# Mutations in a minibinder against a Mucilaginibacter zeta toxin domain-containing protein

Target sequence: MPVFTVVAGPNGAGKSTFSTFFSRPGTLIFDPDIEKFKIEKQFPDIAEEALESAVNRVYLNFQTKALGTGLHLTVETNLRNDFLSESAELFKSAGYETRLIYLLLPDIAASMDRVALRVKQKGHFVDAASIKINFEQGPQNMLKISNYFDGVMLLSGINSNLAINTQPQLLLTLKNGKVVFKEQLIPDWCKDMVEFTEVAVANEQKPNRPKR

Starting binder: DIEELVEAFTARGSGFKAAAAKNLLERYQAAPEEEKKGYAIKILQLLKIALRSAGDKEAVAVIEDKLDEYKKQ

Folding the sequences together gives this model.
Amino acid sequence: MPVFTVVAGPNGAGKSTFSTFFSRPGTLIFDPDIEKFKIEKQFPDIAEEALESAVNRVYLNFQTKALGTGLHLTVETNLRNDFLSESAELFKSAGYETRLIYLLLPDIAASMDRVALRVKQKGHFVDAASIKINFEQGPQNMLKISNYFDGVMLLSGINSNLAINTQPQLLLTLKNGKVVFKEQLIPDWCKDMVEFTEVAVANEQKPNRPKR
Amino acid sequence: DIEELVEAFTARGSGFKAAAAKNLLERYQAAPEEEKKGYAIKILQLLKIALRSAGDKEAVAVIEDKLDEYKKQ
């Protein structure tokens, strides 16, 4: 069964590490930062609106390729909008299993610190306004679209210091609206987000349908 | 009234809690009558979590009473 996976979170949350970890060999992986960099190198004076439109067109090409070939697709995103709910429905109708994996950070300072380290190492620039928008909008959009996915996973992307010396903590796994894992000792800073996700993704109680 | 509770709650801010409550209210309003109960229960559960975290015990009690009313329907 082919899989459509969304790996989401604020800047610096570790999306590329987890997109690789959760992707089987041969998976198409869409990394918007890579595609943005390619477009900016080819068109250095491109307006931001045109750049966003161009990156979205590249995503649609990945989507079309996956649907046409039956290949797995993994998408990295900050989830600054809710457009991927449409992709989730489309892949589900095509027989894909759908997964949403969201990486949490405790505050915008953690996101900015991790971005600053990556800029020193790899040279990718991300402005502070974009980091703020992604940090604020991502959780809202995650909750908005979470029930469109067969599986939802929440992870903490923070360790107790800025060094990567502890593994990210799995907080919650839901499948088909049912909790299959919940961490017993959830950090206070993410407790409400974990509980809101449970409610948003939980089984809907529908009235019994009349028999035909 | 579910709509009044959500409006009162969302008047205070714009964080993910307010956005989630507003999103569920939109689904509640658009839903067929036989599905509204399920959305109302989800809305009340979200408000309870948020108000408990804010330490507002009186508001939590109001929400719990409202949840009990829906369970009896």
């Amino acid at each position: 069964m082919p899989v459509f996976t969304v790996v989401a979170g604020p800047n610096g949350a570790g999306k590329s590490t987890f997109s690789t970890f959760f992707s089987r060999p041969g998976t198409l992986i869409f990394d918007p930062d890579i595609e943005k960099f390619k477009i900016e190198k080819q068109f250095p004076d491109i307006a931001e609106e045109a750049l966003e439109s161009a990156v979205n067109r590249v995503y649609l090409n990945f989507q079309t390729k996956a649907l046409g070939t039956g290949l797995h697709l993994t998408v990295e995103t900050n989830l600054r909008n809710d457009f991927l709910s449409e992709s989730a429905e489309l892949f589900k109708s095509a027989g894909y299993e759908t997964r949403l994996i969201y990486l949490l950070l405790p505050d915008i300072a953690a996101s900015m610190d991790r971005v600053a380290l990556r800029v020193k190492q790899k040279g990718h620039f991300v402005d502070a306004a974009s980091i703020k928008i992604n940090f604020e909008q991502g959780p809202q959009n995650m909750l908005k679209i979470s029930n469109y996915f067969d599986g939802v996973m929440l992870l903490s992307g923070i360790n107790s210091n800025l060094a990567i010396n502890t593994q990210p903590q799995l907080l919650l796994t839901l499948k088909n609206g049912k909790v299959v894992f919940k961490e017993q000792l959830i950090p206070d800073w993410c407790k409400d987000m974990v509980e809101f996700t449970e409610v948003a993704v939980a089984n809907e109680q529908k009235p019994n349908r009349p028999k035909r | 009234d579910i709509e009044e509770l959500v409006e009162a709650f969302t008047a205070r801010g714009s964080g993910f809690k307010a956005a989630a409550a507003k999103n569920l209210l939109e689904r509640y309003q658009a839903a067929p009558e036989e599905e509204k109960k399920g959305y109302a229960i989800k809305i009340l559960q979200l408000l309870k979590i948020a108000l408990r975290s804010a330490g507002d015990k009186e508001a939590v009690a109001v929400i719990e009473d409202k949840l009990d009313e829906y369970k009896k329907q």

All structures and binding outcomes here were estimated by computation, and none has been measured.

## L46→Y

L46→Y was predicted to make a much weaker binder than the starting design. In the binder's third helix, L46 had rested against target F196 and V199, and the variant could not be placed reliably. Tyrosine's polar hydroxyl may have suited this hydrophobic surface poorly.

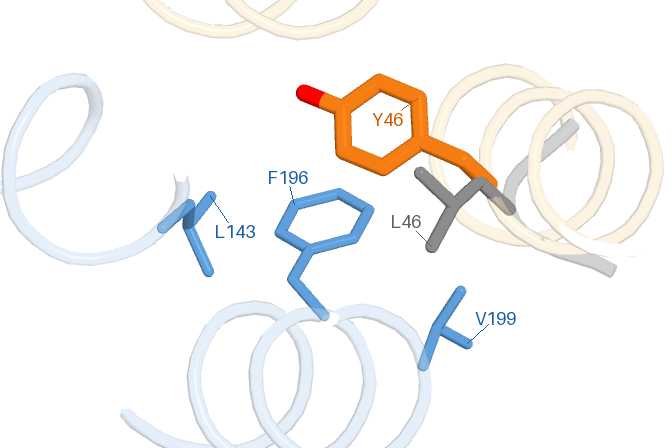
L46→Y beside target L143, F196 and V199, with the old side chain gray, the new one orange and target residues blue. Dashes in these pictures mark polar contacts in a single prediction; the text counts only contacts that most of the models share.

## S53→A

The calculations placed S53→A far below the starting design, with no dependable binding arrangement. S53, in the third helix, had formed a hydrogen bond with target D192. Alanine lacks the hydroxyl, so the carboxylate probably lost a useful partner.

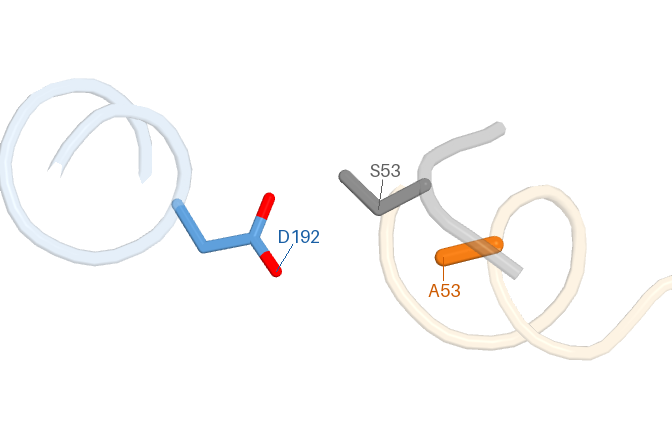
S53→A near target D192.

## K17→L and R27→Y

Modelling suggested that K17→L with R27→Y greatly hindered recognition, leaving the binder's position uncertain. In the second helix, K17 had lain against target F196 and formed a salt bridge with D192, while R27 had hydrogen-bonded to the backbone of target K144. Both positive charges went at once, so neither mutation could be singled out.

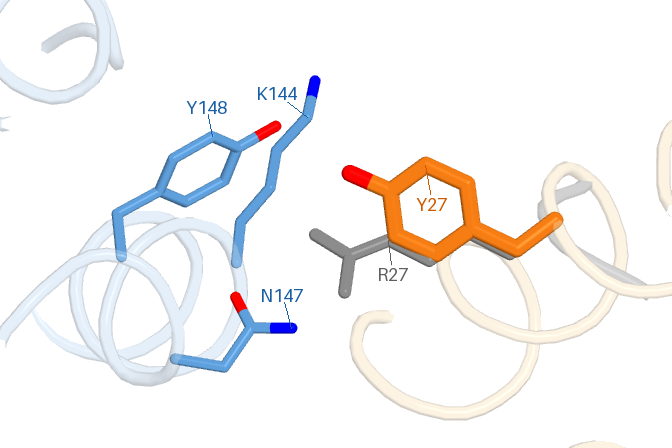
R27→Y near target K144, N147 and Y148, with the variant superimposed on the earlier design's pose.

## E35→Y

E35→Y was flagged for a possible loss of affinity. The third-helix glutamate had made no lasting contact, whereas tyrosine reached target P207. That added contact did not explain the decline.

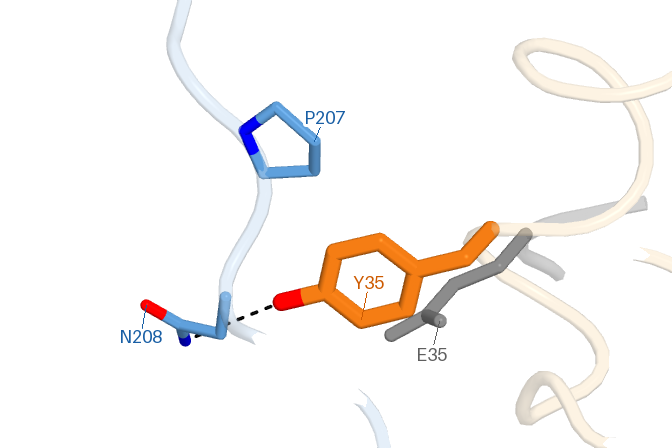
E35→Y near target P207 and N208.

## F16→V

With F16→V, the binder's predicted hold loosened greatly, and no trustworthy complex emerged. From the second helix, F16 had nestled among target P139, Q140, L143, D192, M193 and F196. Valine was probably too small to fill this largely hydrophobic site.

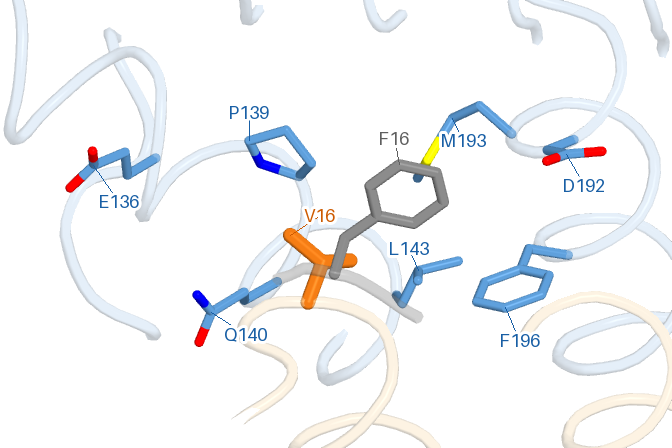
F16→V among target E136, P139, Q140, L143, D192, M193 and F196.

## A19→R

As a variant of the starting design, A19→R was predicted to bind far more weakly and had no well-defined placement. The second-helix alanine had sat against target Q140, where there may have been too little room for a long, charged arginine.

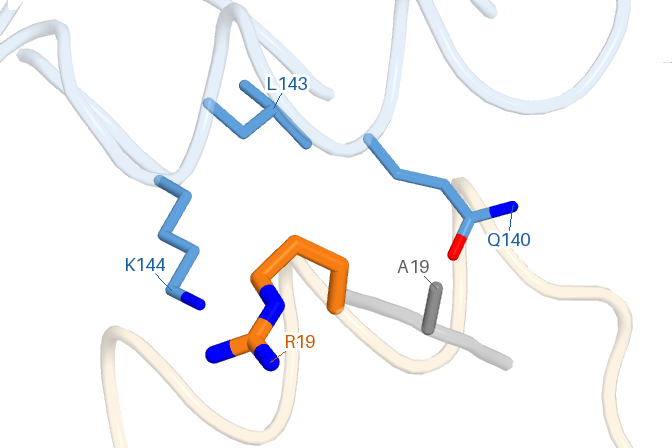
A19→R near target Q140, L143 and K144.

## N23→S

The predictions put N23→S below the starting design. N23, in the second helix, had only grazed target K144, and serine brushed both L143 and K144. Such faint contacts offered no clear explanation.

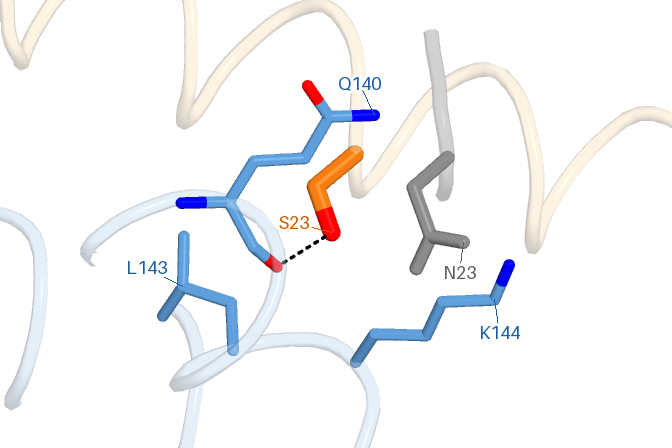
N23→S near target Q140, L143 and K144.

## A19→F and K42→F

The model indicated that A19→F with K42→F severely impaired recognition, and it found no convincing arrangement. K42, in the third helix, had leaned on target V199, hydrogen-bonded to the backbone of A202 and formed a salt bridge with E204. Phenylalanine could supply neither polar interaction, and the ring at binder position 19 may also have crowded target Q140.

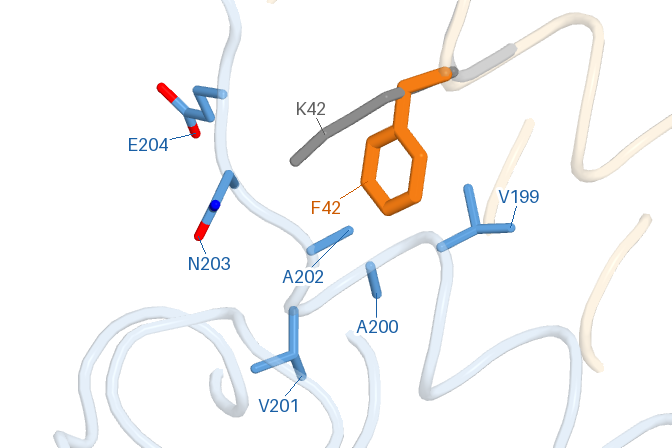
K42→F beside target V199 through E204, with the variant overlaid on the earlier design's pose.

## E34→W and K42→S

E34→W with K42→S signalled a large loss of predicted affinity, and the complex was uncertain. E34, in the third helix, had no persistent contact to lose. Shortening K42 seemed the likelier cause, although this pair alone could not establish that.

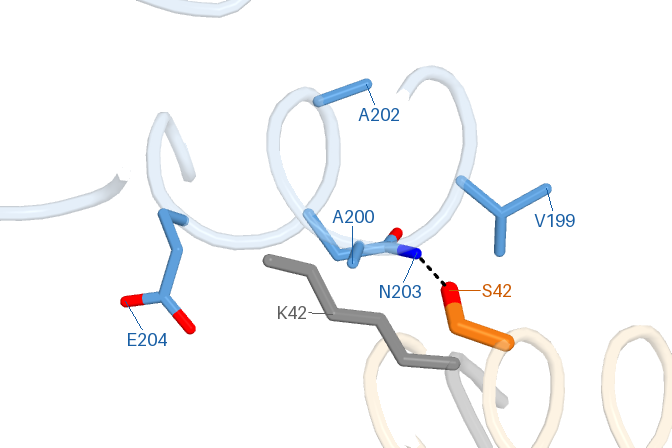
K42→S near target V199, A200, A202, N203 and E204.

## L46→F

With L46→F, the modelled hold was essentially unchanged, and the mutation was not kept. The ring touched target F196 but not V199. Binder N23 gained a hydrogen bond to target Q140, K42 rested against target E204, and R52 gained a salt bridge to target E195. Meanwhile, binder F16 lost contact with target Q140 and D192, as did A20 with target F196.

These shifts may have cancelled out. Since phenylalanine was tolerated, tyrosine's earlier difficulty probably lay in its hydroxyl.

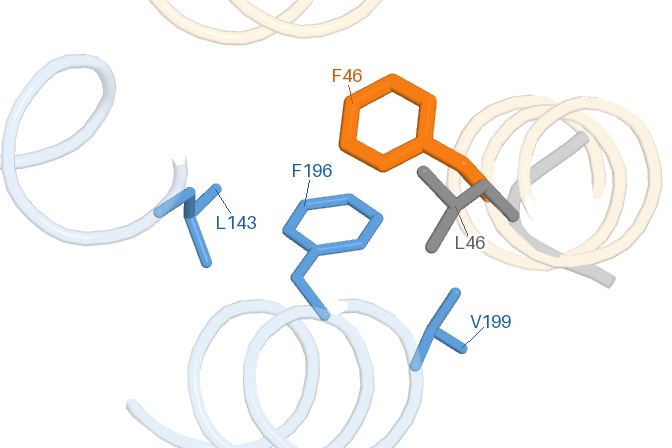
L46→F beside target L143, F196 and V199.

## A19→S and N23→E

The variant carrying A19→S and N23→E was computed to be a far weaker binder, with no reliable placement. It put a hydroxyl where alanine had met target Q140 and a longer, acidic side chain near target K144. Any attraction to that lysine was apparently insufficient, but the two effects could not be separated.

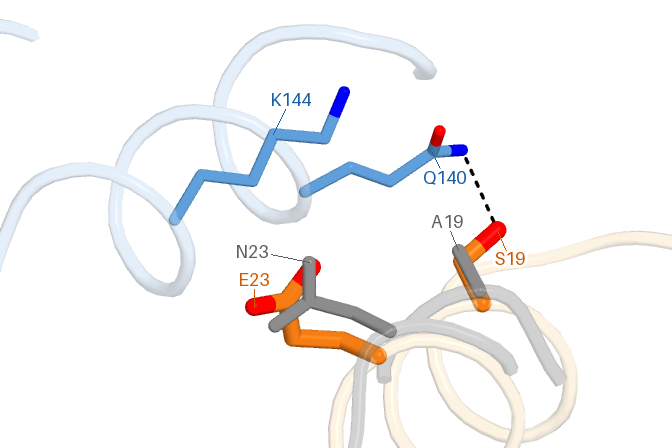
A19→S and N23→E near target Q140 and K144.

## K42→S

On its own, K42→S fell far below the starting design in the calculations, again without a credible complex. It was therefore harmful even without E34→W. Serine is short and uncharged, and presumably could not reproduce lysine's reach across target V199 to the backbone and acidic side chain beyond.

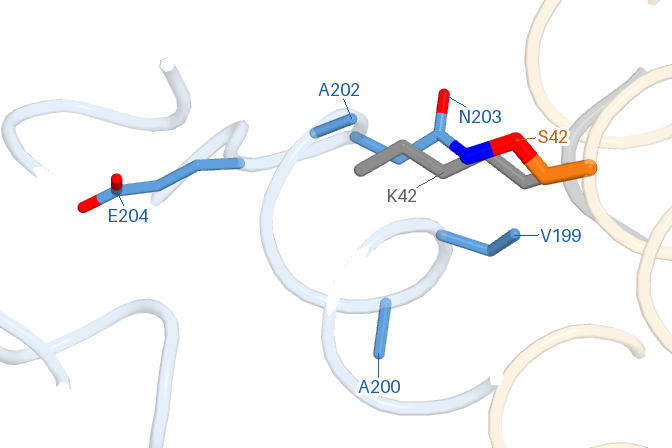
K42→S alone, near target V199, A200, A202, N203 and E204.

## E34→W and G38→S

Modelling suggested that E34→W with G38→S hindered recognition. Neither new third-helix side chain made a lasting contact, and glycine's faint touch on target Q205 disappeared. Binder F16 also lost contact with target D192, and K42 with target V199. The binder may have shifted, though which mutation was responsible remained unclear.

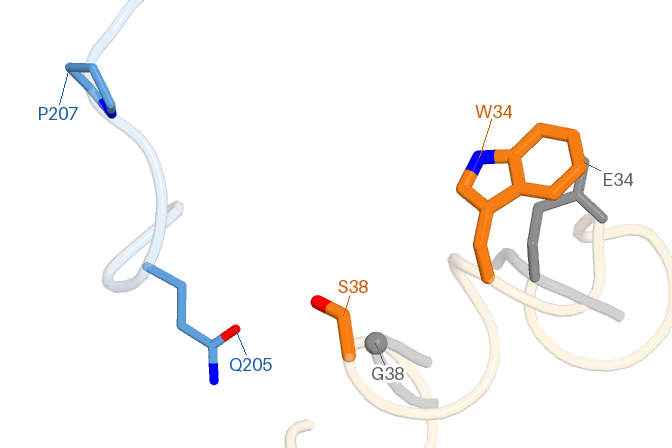
E34→W and G38→S near target Q205 and P207.

## F16→W

F16→W was flagged for a possible gain in affinity and was carried forward as the best design so far. Tryptophan met the same target residues as phenylalanine: P139, Q140, L143, D192, M193 and F196. Its larger ring system probably filled the site more fully, consistent with the poor result for valine. The gain came despite binder R27 approaching the similarly charged target K206.

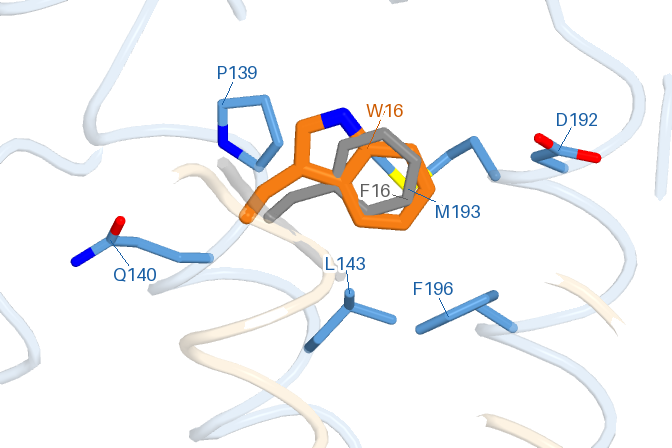
F16→W among target P139, Q140, L143, D192, M193 and F196.

## L46→Y and S53→K

With L46→Y and S53→K added to the W16 design, the predicted hold loosened sharply and the binder's placement became uncertain. Tyrosine again replaced the leucine facing target F196 and V199, while lysine replaced the hydroxyl bonded to target D192. L46→Y had already fared badly alone, so lysine's share was unknown.

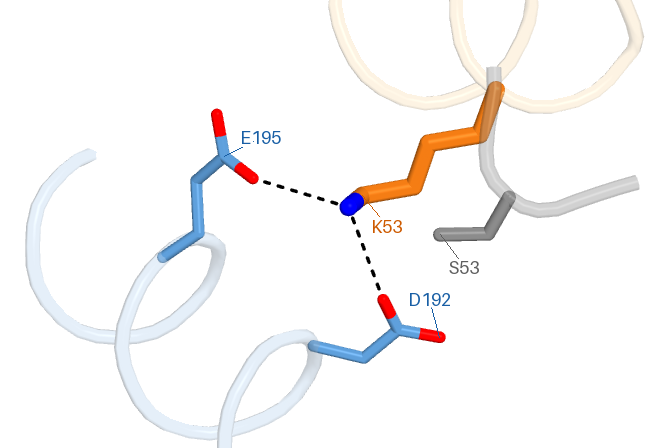
S53→K near target D192 and E195.

## L46→N

As a variant of the best design so far, L46→N was expected to bind much more weakly and yielded no dependable structure of the complex. Asparagine is close to leucine in size, but polar. The result supported the inference that target F196 and V199 needed a hydrophobic partner.

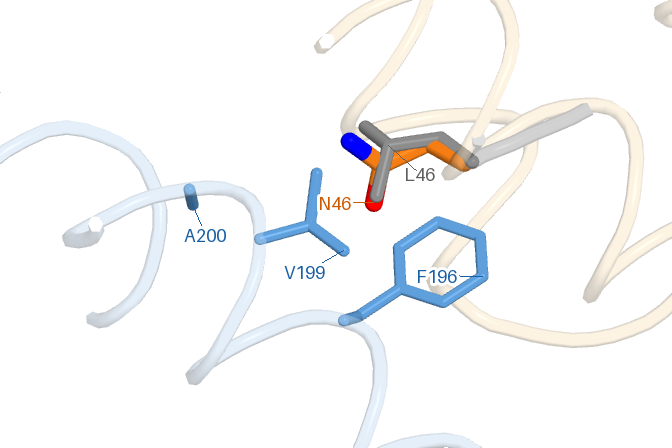
L46→N near target F196, V199 and A200, with the variant superimposed on the earlier design's pose.

## N23→D and L46→I

The calculations placed N23→D with L46→I far above the best design so far, and both mutations were retained alongside W16. Aspartate lay against target K144, as asparagine had in the W16 design, and may have added electrostatic attraction, although no salt bridge was seen. Isoleucine kept the contacts with target F196 and V199 using a differently branched hydrophobic side chain.

Binder R27 was no longer close to target K206, possibly easing repulsion, and binder A50 lost contact with target F196. Neither mutation was tested alone, so the credit belonged to the pair.

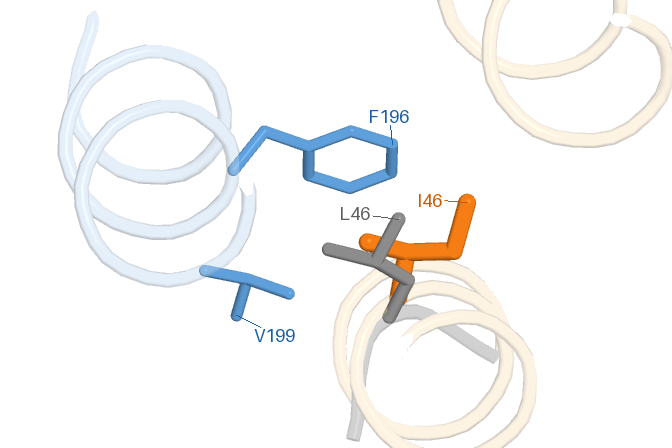
L46→I beside target F196 and V199.

## S53→K

The model indicated that S53→K hindered recognition relative to the best design so far, and it was not kept. Lysine still touched target D192, but serine's hydrogen bond was lost and no salt bridge replaced it. Together with the alanine result, this suggested that a short, well-placed hydrogen-bond donor mattered more than opposite charge.

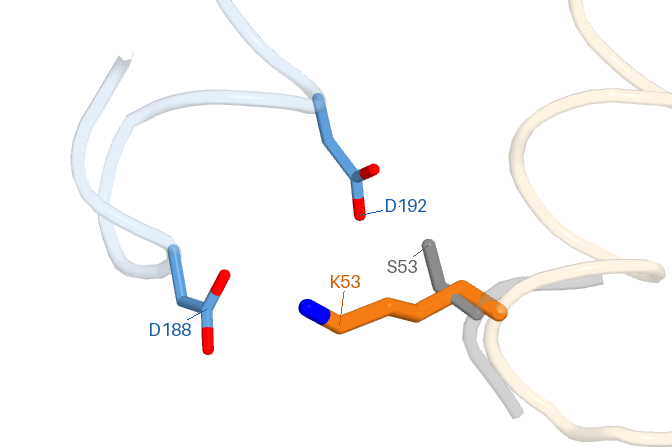
S53→K near target D188 and D192.

## The final design

The best design overall carried F16→W, N23→D and L46→I. It had a confidently modelled interface and was predicted to bind far better than the starting design.

Final binder: DIEELVEAFTARGSGWKAAAAKDLLERYQAAPEEEKKGYAIKILQILKIALRSAGDKEAVAVIEDKLDEYKKQ

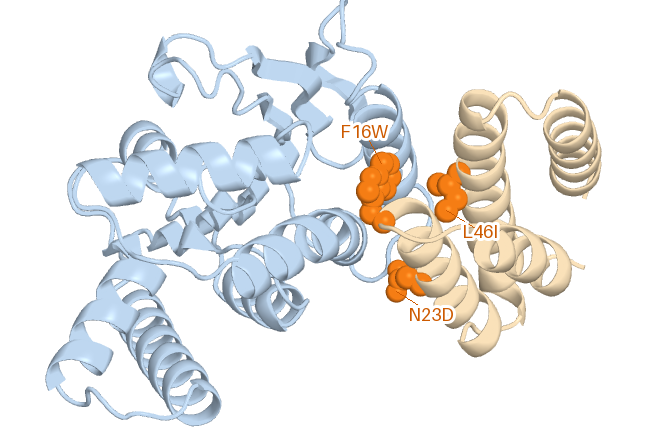
The final complex, with the target pale blue, the binder pale orange and the side chains that differ from the start as orange spheres.

## What the target wanted from a binder

The predictions favored a hydrophobic center built from the binder's second and third helices. Position 16 did best with a large aromatic, tryptophan, among target P139, L143, M193 and F196. Position 46 needed a nonpolar side chain against target F196 and V199, with isoleucine present in the best design. Binder A20, Q45 and I49 also lined this surface but were never varied.

Around that center, the predictions favored keeping binder S53 for its hydrogen bond to target D192, and A19 as a small residue against target Q140. They also favored K42, which in the final complex lay along target V199 and bonded to the backbone of A200. Binder K17 and R27 kept their links to target D192 and the K144 backbone, though they were tested only together. Likewise, D23 beside target K144 was supported only in combination with I46.

The changes to avoid, by these predictions, were shrinking binder position 16, putting polar groups at 46, adding bulk at 19, and replacing K42 or S53. Variants with aromatics at the peripheral positions 34 and 35 brought no predicted benefit.